Student: The target is ferredoxin from Eubacteriales.

Target sequence: MKTLAELAEIREKNKNKIALRHGLNNIRIVVGMGTCGIAAGARDVLGTFVDEINGTDLIETVTVTQSGCMGDCENEPVVQIIMPEKETVTYVHMNADKAKEVVSQHIKGGCPVAEYMKK

Starting nanobody: QVQLVESGGGLVQPGGSLRLSCAASGFTFDDYALYWVRQAPGKGPEWLSHMLSFRPSAKYTDSVKGRFTISRDNAKNTLYLQMNSLKPDDTAVYYCVAIDFGIAIQSYWGQGTQVTVSS

This is the structural model for those sequences.
Amino acid sequence: MKTLAELAEIREKNKNKIALRHGLNNIRIVVGMGTCGIAAGARDVLGTFVDEINGTDLIETVTVTQSGCMGDCENEPVVQIIMPEKETVTYVHMNADKAKEVVSQHIKGGCPVAEYMKK
Amino acid sequence: QVQLVESGGGLVQPGGSLRLSCAASGFTFDDYALYWVRQAPGKGPEWLSHMLSFRPSAKYTDSVKGRFTISRDNAKNTLYLQMNSLKPDDTAVYYCVAIDFGIAIQSYWGQGTQVTVSS
Repeated sequence: MKTLAELAEIREKNKNKIALRHGLNNIRIVVGMGTCGIAAGARDVLGTFVDEINGTDLIETVTVTQSGCMGDCENEPVVQIIMPEKETVTYVHMNADKAKEVVSQHIKGGCPVAEYMKK
Repeated sequence: QVQLVESGGGLVQPGGSLRLSCAASGFTFDDYALYWVRQAPGKGPEWLSHMLSFRPSAKYTDSVKGRFTISRDNAKNTLYLQMNSLKPDDTAVYYCVAIDFGIAIQSYWGQGTQVTVSS
């Protein structure tokens, strides 16, 4: 039986591992959550990314976050993919089906989905 | 004061069942990804299951699919993990984790509850 002190130490170690993965080798998916984006379905896009990542081996390497308005309401829902040592890719007019394609082709396959990219 | 408190762990024989509870105080689960995470001795954390407040479905890692069920009770602000068909390999400390979607990711971890599966 682990003591309370031992459990607290394990908990702190796991928090540190999450923080390190967030800043180092993680792929970040950022969903814009401004008022215009929420009206255009940004929550559904966010949820689809989380569902596609979790329950797979991608949970160790991919982090899904949201931001406020990205200053681009005309193109919402807007999604940015940030990979280590690569230029940020910005997708526009996203929806749940497109989010699945981005996970399959870009996140897993390494090939950005040019059709959805901001011009 | 934000707190997550797990309960329901214990000693159980192989093939048995347990239900874990995670009571939240100081916040609601509304804008968080909710997880059950376990850590066996000498191993890294295993992210078992997640649930989102704005979607009805839950997701599971392959090792627990079909045996574990995540659920929530919004009135009690409580997350649950029903664990069936338990195996010795399920022996671990189980944590409830809430992770927001902010750019500077904030995570809240419970203190953990021990589950031991042995004959």

Tutor: All structures here are predicted, and the binding outcomes are computed from their interfaces rather than measured.

Student: Numbering each chain sequentially, the first candidate puts Ser57Ile + Phe101Met into the binder. Ser57 grazes target Asp51, while Phe101 in CDR3 rests against target Leu46, Val50, Thr65 and Gln66. What happens?

Tutor: Predicted affinity falls, and the starting design stays. No reliable pose emerges, so contacts cannot tell us which swap is responsible.

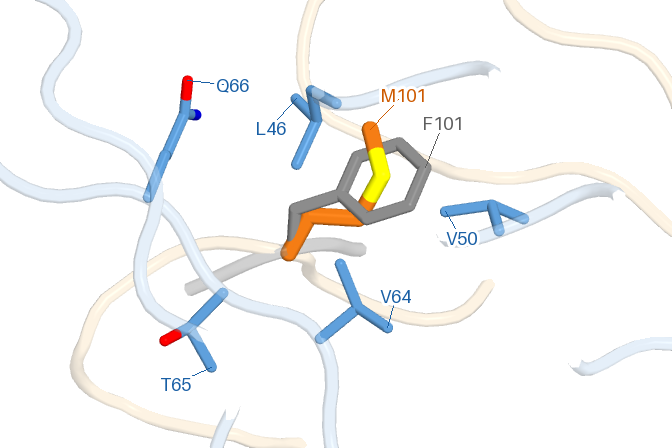
Binder Phe101Met beside target Leu46, Val50 and Gln66, with the old side chain gray, the new one orange and target residues blue. In every panel, a dashed line is a polar contact in that particular model; the text counts only contacts that most of the models share.

Student: What about Leu34Met + Lys59Tyr + Gln106Tyr? Only Lys59, in CDR2, has a steady partner, target Asp51.

Tutor: Predicted affinity rises, making this the best design so far. Tyr59 lies against target Asp51 and Asn54, Tyr106 meets target Lys17 and Ala19, and Met34 makes no lasting contact. The pose shifts, and binder Ile105 and Ser107 form backbone hydrogen bonds with target Leu20 and Ile18. That pairing and the added aromatic surface may both help.

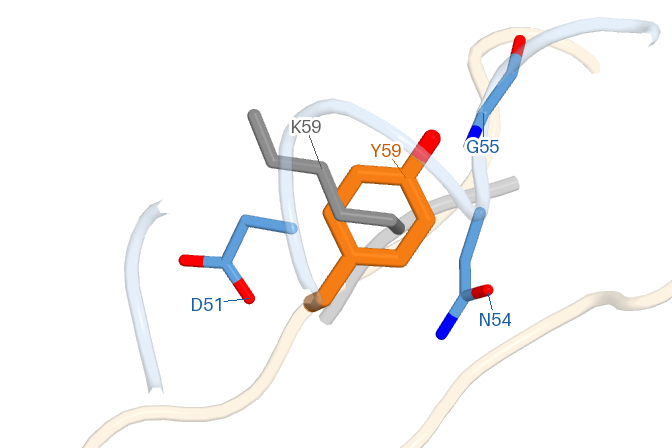
Binder Lys59Tyr beside target Asp51, Asn54 and Gly55.

Student: Building on that, how does Asp31Ser + Tyr35Arg + Ile103Gln fare? Tyr35 in CDR1 touches target Asn54, and the other two lack steady contacts.

Tutor: It ranks far lower and cannot be placed with confidence. Arginine may be a poor substitute for an aromatic ring within the interface, though its effect is not isolated.

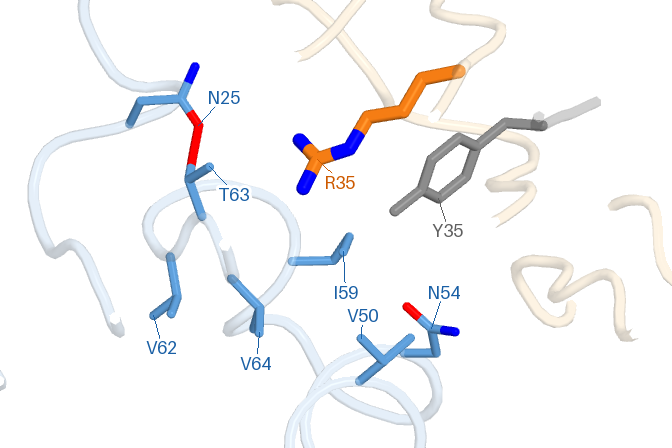
Binder Tyr35Arg near target Val50, Asn54 and Ile59.

Student: Next is Arg55Asp + Tyr59Ser + Tyr108Ser. Arg55 forms a salt bridge with target Asp51, Tyr59 touches target Asp51 and Asn54, and Tyr108 meets target Asn16 and Lys17.

Tutor: Predicted affinity decreases sharply, with no dependable pose. Aspartate probably repels target Asp51, and two small serines would cover much less surface than the tyrosines.

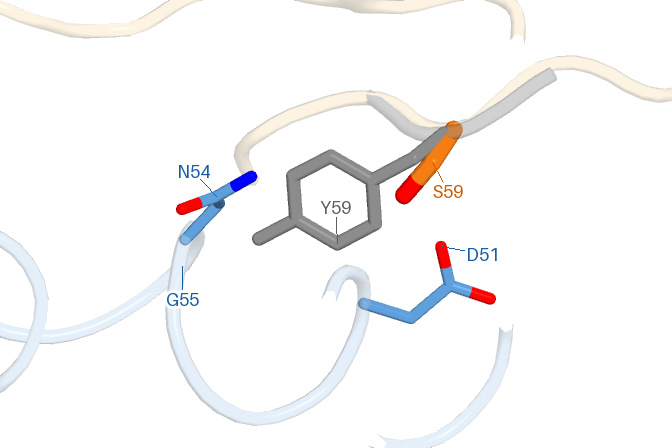
Binder Tyr59Ser, overlaid on the earlier pose, near target Asp51 and Asn54.

Student: And His50Tyr + Arg55Ile + Phe101Tyr? His50 sits against target Val50 and Asn54 and hydrogen-bonds to Asp51, also Arg55's partner. Phe101 contacts target Leu46, Val50 and Gln66.

Tutor: This ranks much lower, and its placement is uncertain. The larger tyrosines may crowd the target helix, with Tyr101 bringing a polar hydroxyl to a greasy patch.

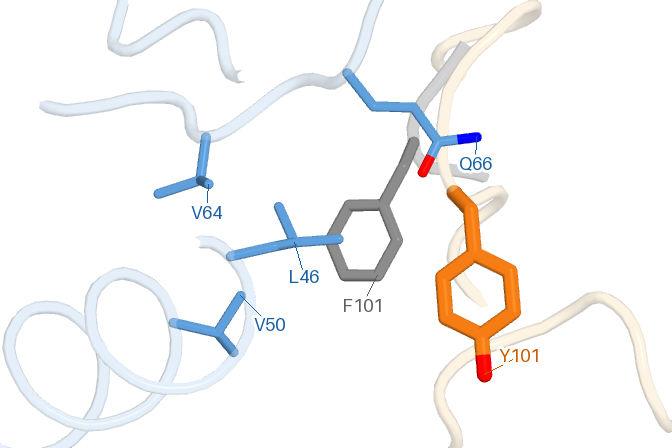
Binder Phe101Tyr, overlaid on the earlier pose, near target Leu46, Val50 and Gln66.

Student: What does Tyr59Lys + Phe101Leu do? It replaces the ring against target Asp51 and Asn54, and the one against target Leu46, Val50 and Gln66.

Tutor: Predicted affinity is about unchanged, so neither swap is kept. Lys59 touches target Asp51, Leu101 retains the backbone hydrogen bond to target Gln66, and binder Arg55 regains a salt bridge with target Asp44. Lost packing and new contacts may roughly cancel.

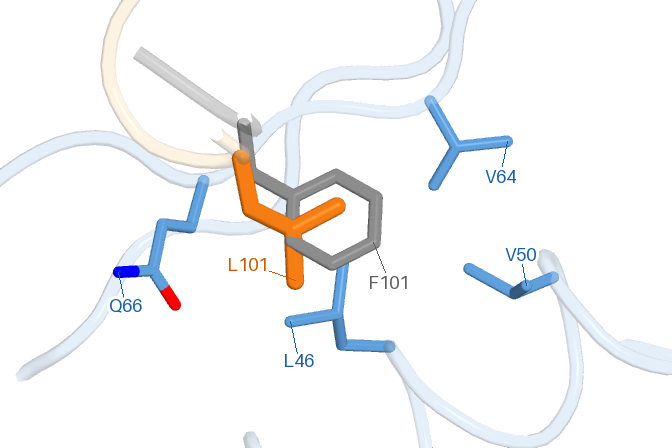
Binder Phe101Leu beside target Leu46, Val50 and Gln66.

Student: Suppose the pair is Ala33Val + Phe101Leu. Ala33 in CDR1 has no steady contact, and Phe101 still covers that same patch.

Tutor: Predicted affinity increases, and both swaps carry forward. In a shifted pose, Val33 reaches target Val50, while Leu101 touches target Leu46 and keeps its backbone bond to Gln66. The extra hydrophobic bulk of valine plausibly complements the smaller leucine.

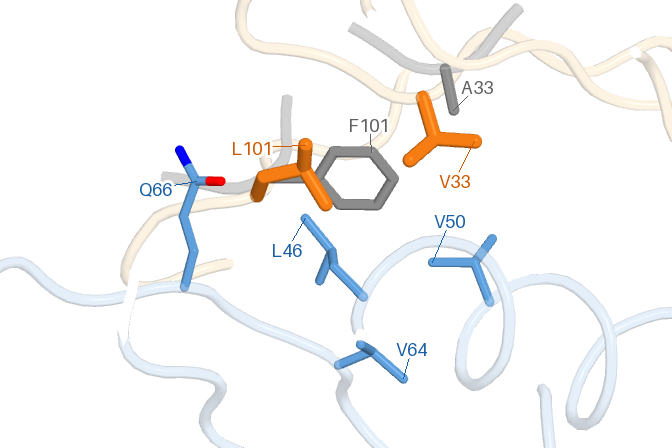
Binder Ala33Val + Phe101Leu near target Leu46, Val50 and Gln66.

Student: How about His50Met + Arg55Asp + Tyr59Ser, all in CDR2? His50 hydrogen-bonds to target Asp51 and Asn54, Arg55 pairs with that aspartate, and Tyr59 lies against both target residues.

Tutor: Predicted affinity falls steeply, leaving no trustworthy pose. Methionine cannot reproduce histidine's hydrogen bonds, and a negative charge again faces an acidic helix, so several penalties probably combine.

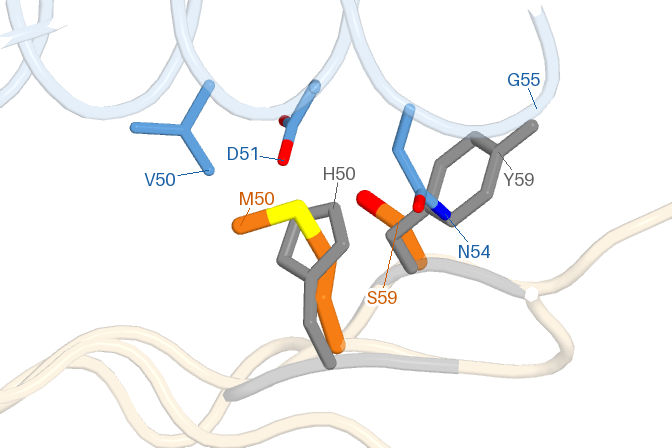
Binder His50Met + Tyr59Ser, overlaid on the earlier pose, near target Val50, Asp51 and Asn54.

Student: Then comes Phe29Ser + Gly102Glu + Ile103Asn. Gly102 just brushes target Thr65 and Gln66, and the others have no regular partner.

Tutor: It ranks higher and becomes the best design so far. Glu102 rests against target Gln66, Asn103 skims target Thr65, and Ser29 stays unengaged. Elsewhere, binder Asp31 gains a salt bridge with target Arg43, and binder Gln1 a hydrogen bond to target Asn16, although some packing is lost. The benefit could be indirect, through the way the loops settle.

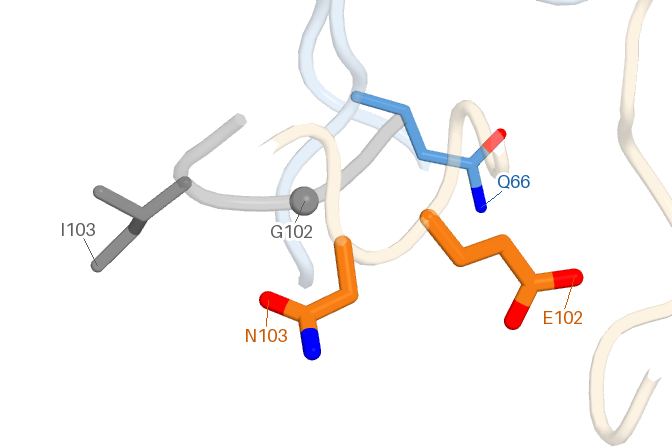
Binder Gly102Glu + Ile103Asn beside target Gln66.

Student: From there, what of Asp31Asn + Leu52Ile + Tyr59Ile? Asp31 has that salt bridge, Leu52 covers target Gly47 and Val50, and Tyr59 touches target Asn54 and Gly55.

Tutor: Predicted affinity holds about level, and the swaps are left behind. Asn31 hydrogen-bonds to target Gln66, Ile52 keeps leucine's partners, and Ile59 meets target Asp51. These look like comparable substitutes for the old contacts.

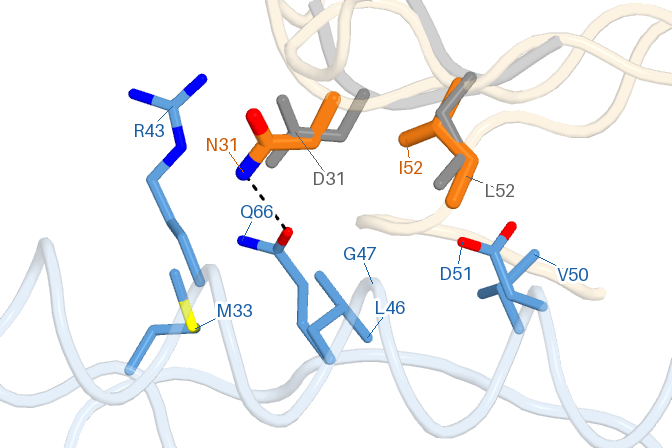
Binder Asp31Asn + Leu52Ile near target Arg43, Gly47, Val50 and Gln66.

Student: In CDR3, Ile99 touches target Leu20, and Tyr106 spans target Lys17, Ile18 and Ala19. What follows from Ile99Phe + Tyr106Leu?

Tutor: Predicted affinity decreases. Phe99 meets target Arg21, and Leu106 touches target Ile18 and Leu20. The backbone pairing slips by one residue, with binder Ile105 and Ser107 now bonded to target Arg21 and Ala19. Tyrosine may help hold a more favorable alignment.

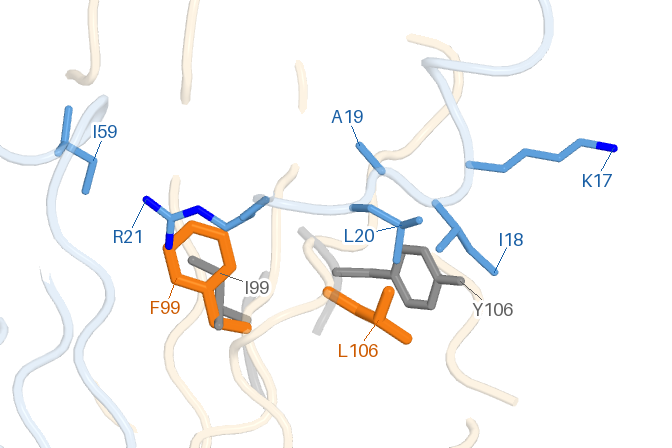
Binder Ile99Phe + Tyr106Leu along target Lys17 through Arg21.

Student: Consider Leu52His + Leu101Asn + Glu102Val. The leucines between them cover target Leu46, Gly47 and Val50, and Glu102 touches target Gln66.

Tutor: That candidate ranks far lower. His52 adds hydrogen bonds to target Gly47 and Asp51, and Val102 still touches target Gln66. However, Asn101 loses target Val50 despite keeping its backbone bonds, and binder Phe54 comes off target Leu46 and Gly47. New polar bonds apparently do not repay the lost hydrophobic packing.

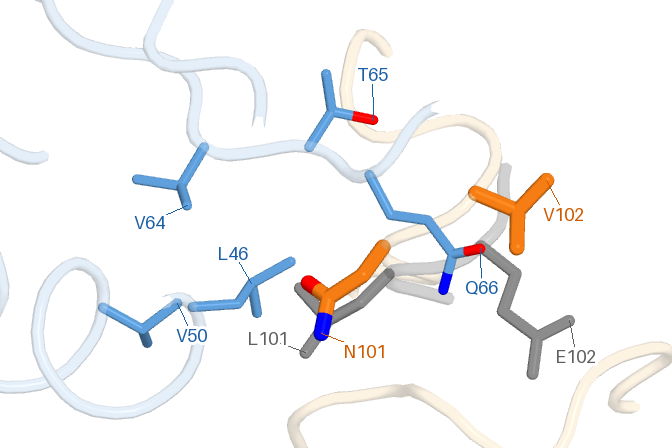
Binder Leu101Asn + Glu102Val near target Leu46, Val50 and Gln66.

Student: And Ala104Pro + Ile105Leu + Tyr106Leu? Ala104 touches target Thr65, Ile105 pairs with the backbone of target Leu20, and Tyr106 lies along target Lys17 to Ala19.

Tutor: Here predicted affinity falls. Pro104 contacts target Thr63, Val64 and Thr65, but Leu105 now pairs with target Arg21, and Leu106 meets target Ile18 and Leu20. Binder Ser107 again bonds to target Ala19, which points tentatively to the shared Tyr106Leu swap.

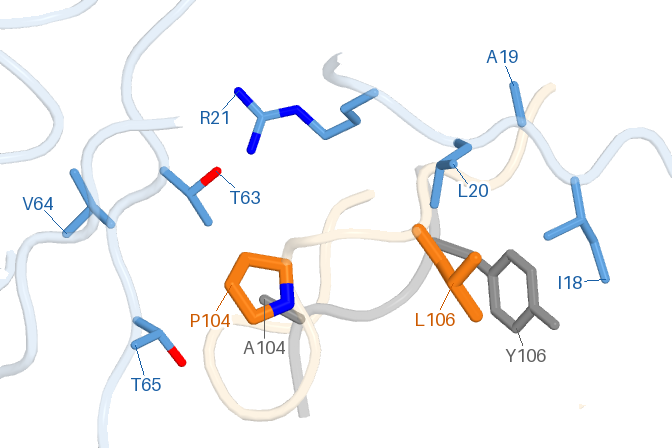
Binder Ala104Pro + Tyr106Leu near target Ile18, Leu20, Arg21 and Thr65.

Student: What happens with Asp31Thr + Val33Asp + Tyr59Pro? Asp31 contacts target Arg43 and Gln66, Val33 now only grazes target Val50, and Tyr59 sits against target Asn54 and Gly55.

Tutor: There is a large decrease in predicted affinity, and no clear pose. Aspartate would put a charge beside a hydrophobic patch, and proline could distort the binder's backbone.

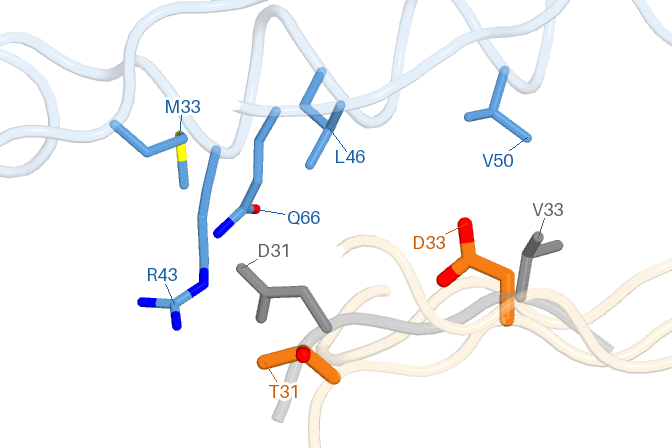
Binder Asp31Thr + Val33Asp, overlaid on the earlier pose, near target Arg43, Val50 and Gln66.

Student: Take Phe54Glu + Tyr106Phe. Phe54 in CDR2 lies over target Arg43, Leu46 and Gly47, and Tyr106 over target Lys17 to Ala19.

Tutor: It ranks much lower, without a convincing placement. Although glutamate might pair with target Arg43, it probably cannot replace the ring's nonpolar surface. Removing the tyrosine hydroxyl may also contribute.

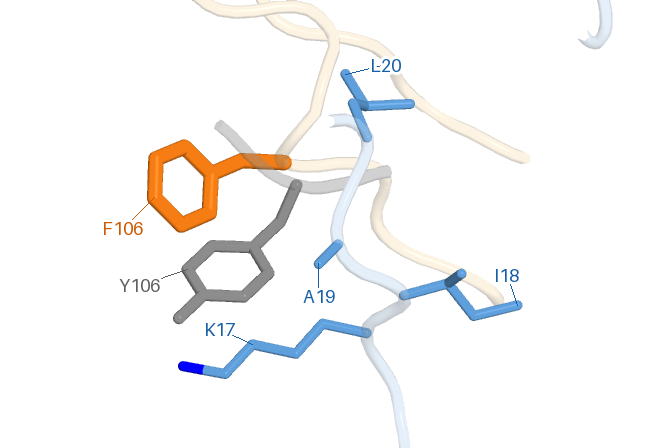
Binder Tyr106Phe, overlaid on the earlier pose, along target Lys17 through Leu20.

Student: How does Asp31Thr + Tyr106Phe + Ser107Leu compare? Asp31 pairs with target Arg43, Tyr106 covers that same strand, and Ser107 bonds to the backbone of target Ile18 through both its backbone and side chain.

Tutor: Predicted affinity decreases. Thr31 hydrogen-bonds to target Gln66, Phe106 touches target Ile18 and Leu20, and Leu107 pairs with target Ala19 while touching Arg21. The strand has slipped again, suggesting that one or both lost hydroxyls favor the earlier alignment.

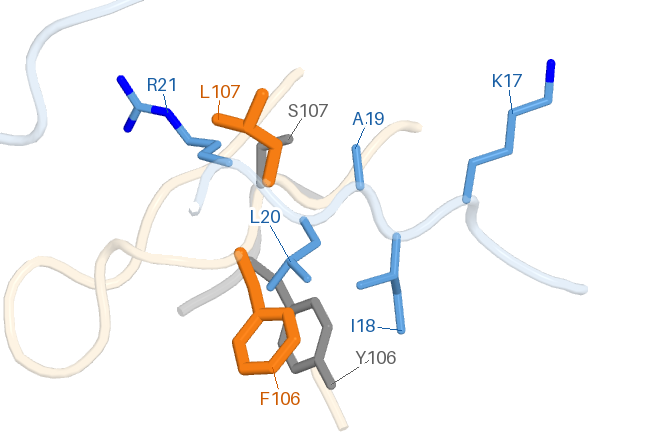
Binder Tyr106Phe + Ser107Leu along target Lys17 through Arg21.

Student: What about Asp31Ser + Leu52Ile + Arg55Ala? Asp31 has its bridge to target Arg43, Leu52 covers target Gly47 and Val50, and Arg55 forms salt bridges with target Asp44 and Asp51.

Tutor: It ranks about the same, so the best design so far stands. Ser31 hydrogen-bonds to target Gln66, Ile52 preserves the packing, and Ala55 has no steady contact. Those salt bridges seem dispensable, perhaps because water competes well for exposed charges.

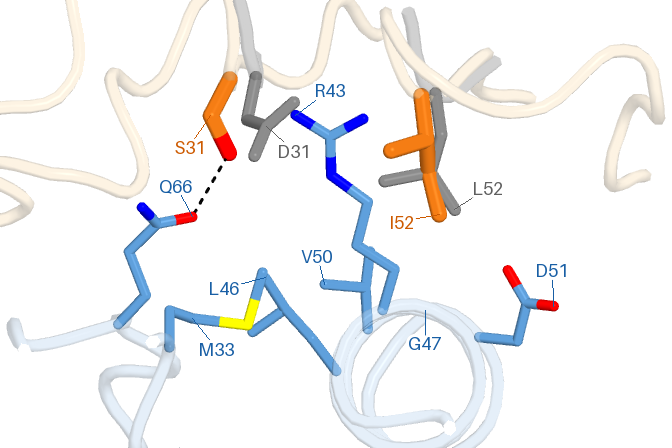
Binder Asp31Ser + Leu52Ile near target Arg43, Gly47, Val50 and Gln66.

Student: Now Tyr35Ile + Ile99Asn + Leu101Arg. Tyr35 rests against target Asn54 and Ile59, Ile99 against target Leu20, and Leu101 against target Leu46 and Val50.

Tutor: Predicted affinity falls a long way, and the pose is unresolved. Polar and charged side chains likely suit these hydrophobic partners poorly, while isoleucine lacks tyrosine's reach.

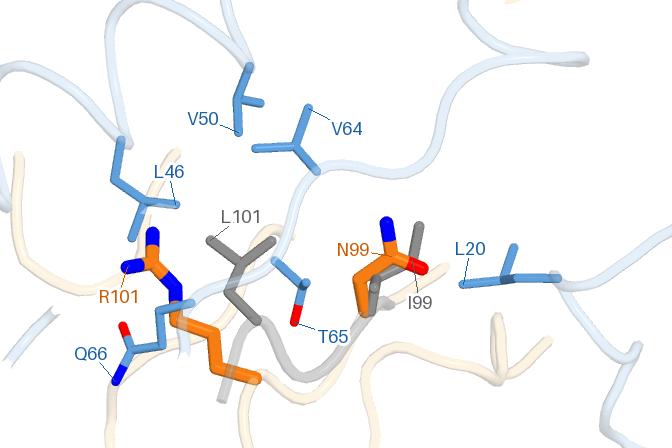
Binder Ile99Asn + Leu101Arg, overlaid on the earlier pose, near target Leu20, Leu46 and Val50.

Student: And Asp31Leu + Tyr35Val + Arg55His? Asp31 contacts target Arg43 and Gln66, Tyr35 meets target Asn54 and Ile59, and Arg55 bridges target Asp44 and Asp51.

Tutor: This one ranks far lower. Leu31 touches target Met33 and Gln66, Val35 loses steady contact, and His55 only skims target Asp44. Since binder positions 31 and 55 tolerate some other swaps, losing Tyr35 is the likeliest cause, though it is not isolated.

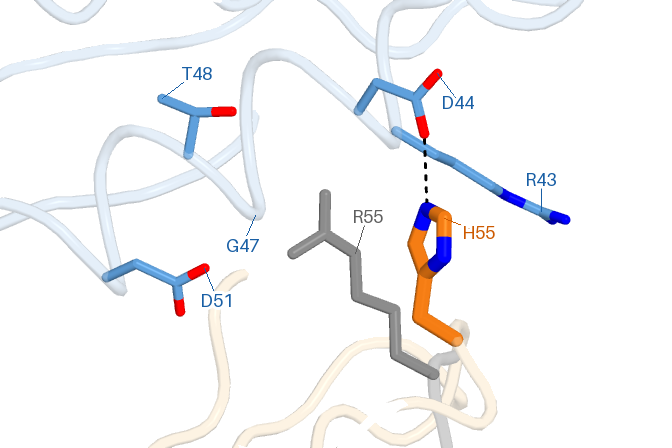
Binder Arg55His near target Asp44, Gly47, Thr48 and Asp51.

Student: Which design is best overall?

Tutor: The one carrying Phe29Ser + Ala33Val + Leu34Met + Lys59Tyr + Phe101Leu + Gly102Glu + Ile103Asn + Gln106Tyr. It ranks far higher than the start, with a moderately confident predicted interface.

Final sequence: QVQLVESGGGLVQPGGSLRLSCAASGFTSDDYVMYWVRQAPGKGPEWLSHMLSFRPSAYYTDSVKGRFTISRDNAKNTLYLQMNSLKPDDTAVYYCVAIDLENAIYSYWGQGTQVTVSS

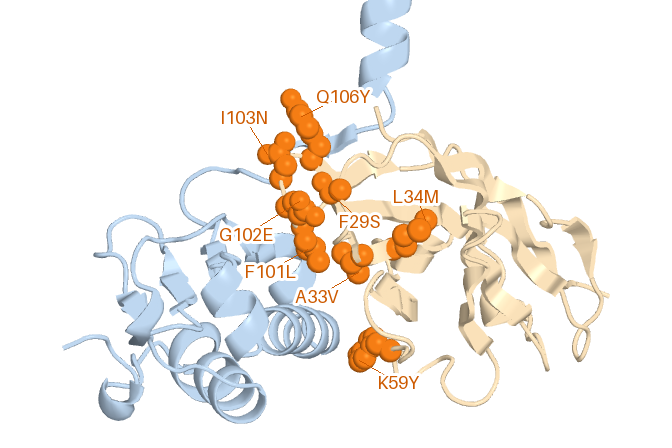
The whole final complex, with the target pale blue, the binder pale orange and side chains that differ from the start as orange spheres.

Student: So what does this target want from a binder?

Tutor: The swaps come in groups, so individual roles are inferences. The predictions favor hydrophobic cover over target Leu46, Gly47 and Val50, supplied in the binder by leucine or isoleucine at 52, phenylalanine at 54 and leucine at 101, with valine nearby at 33. They also favor keeping binder Tyr35 against target Asn54 and Ile59, and binder His50 hydrogen-bonded to target Asp51 and Asn54. In CDR3, they favor Tyr106 and Ser107, with the binder's backbone paired to target Ile18, Leu20 and Gln66.

Binder positions 31, 55 and 59 are more forgiving, even where salt bridges disappear. Still, the predictions argue against aspartate at 55 facing the acidic helix, serine or proline at 59, replacing the tyrosines at 35 and 106, and putting polar or charged side chains on the hydrophobic patch.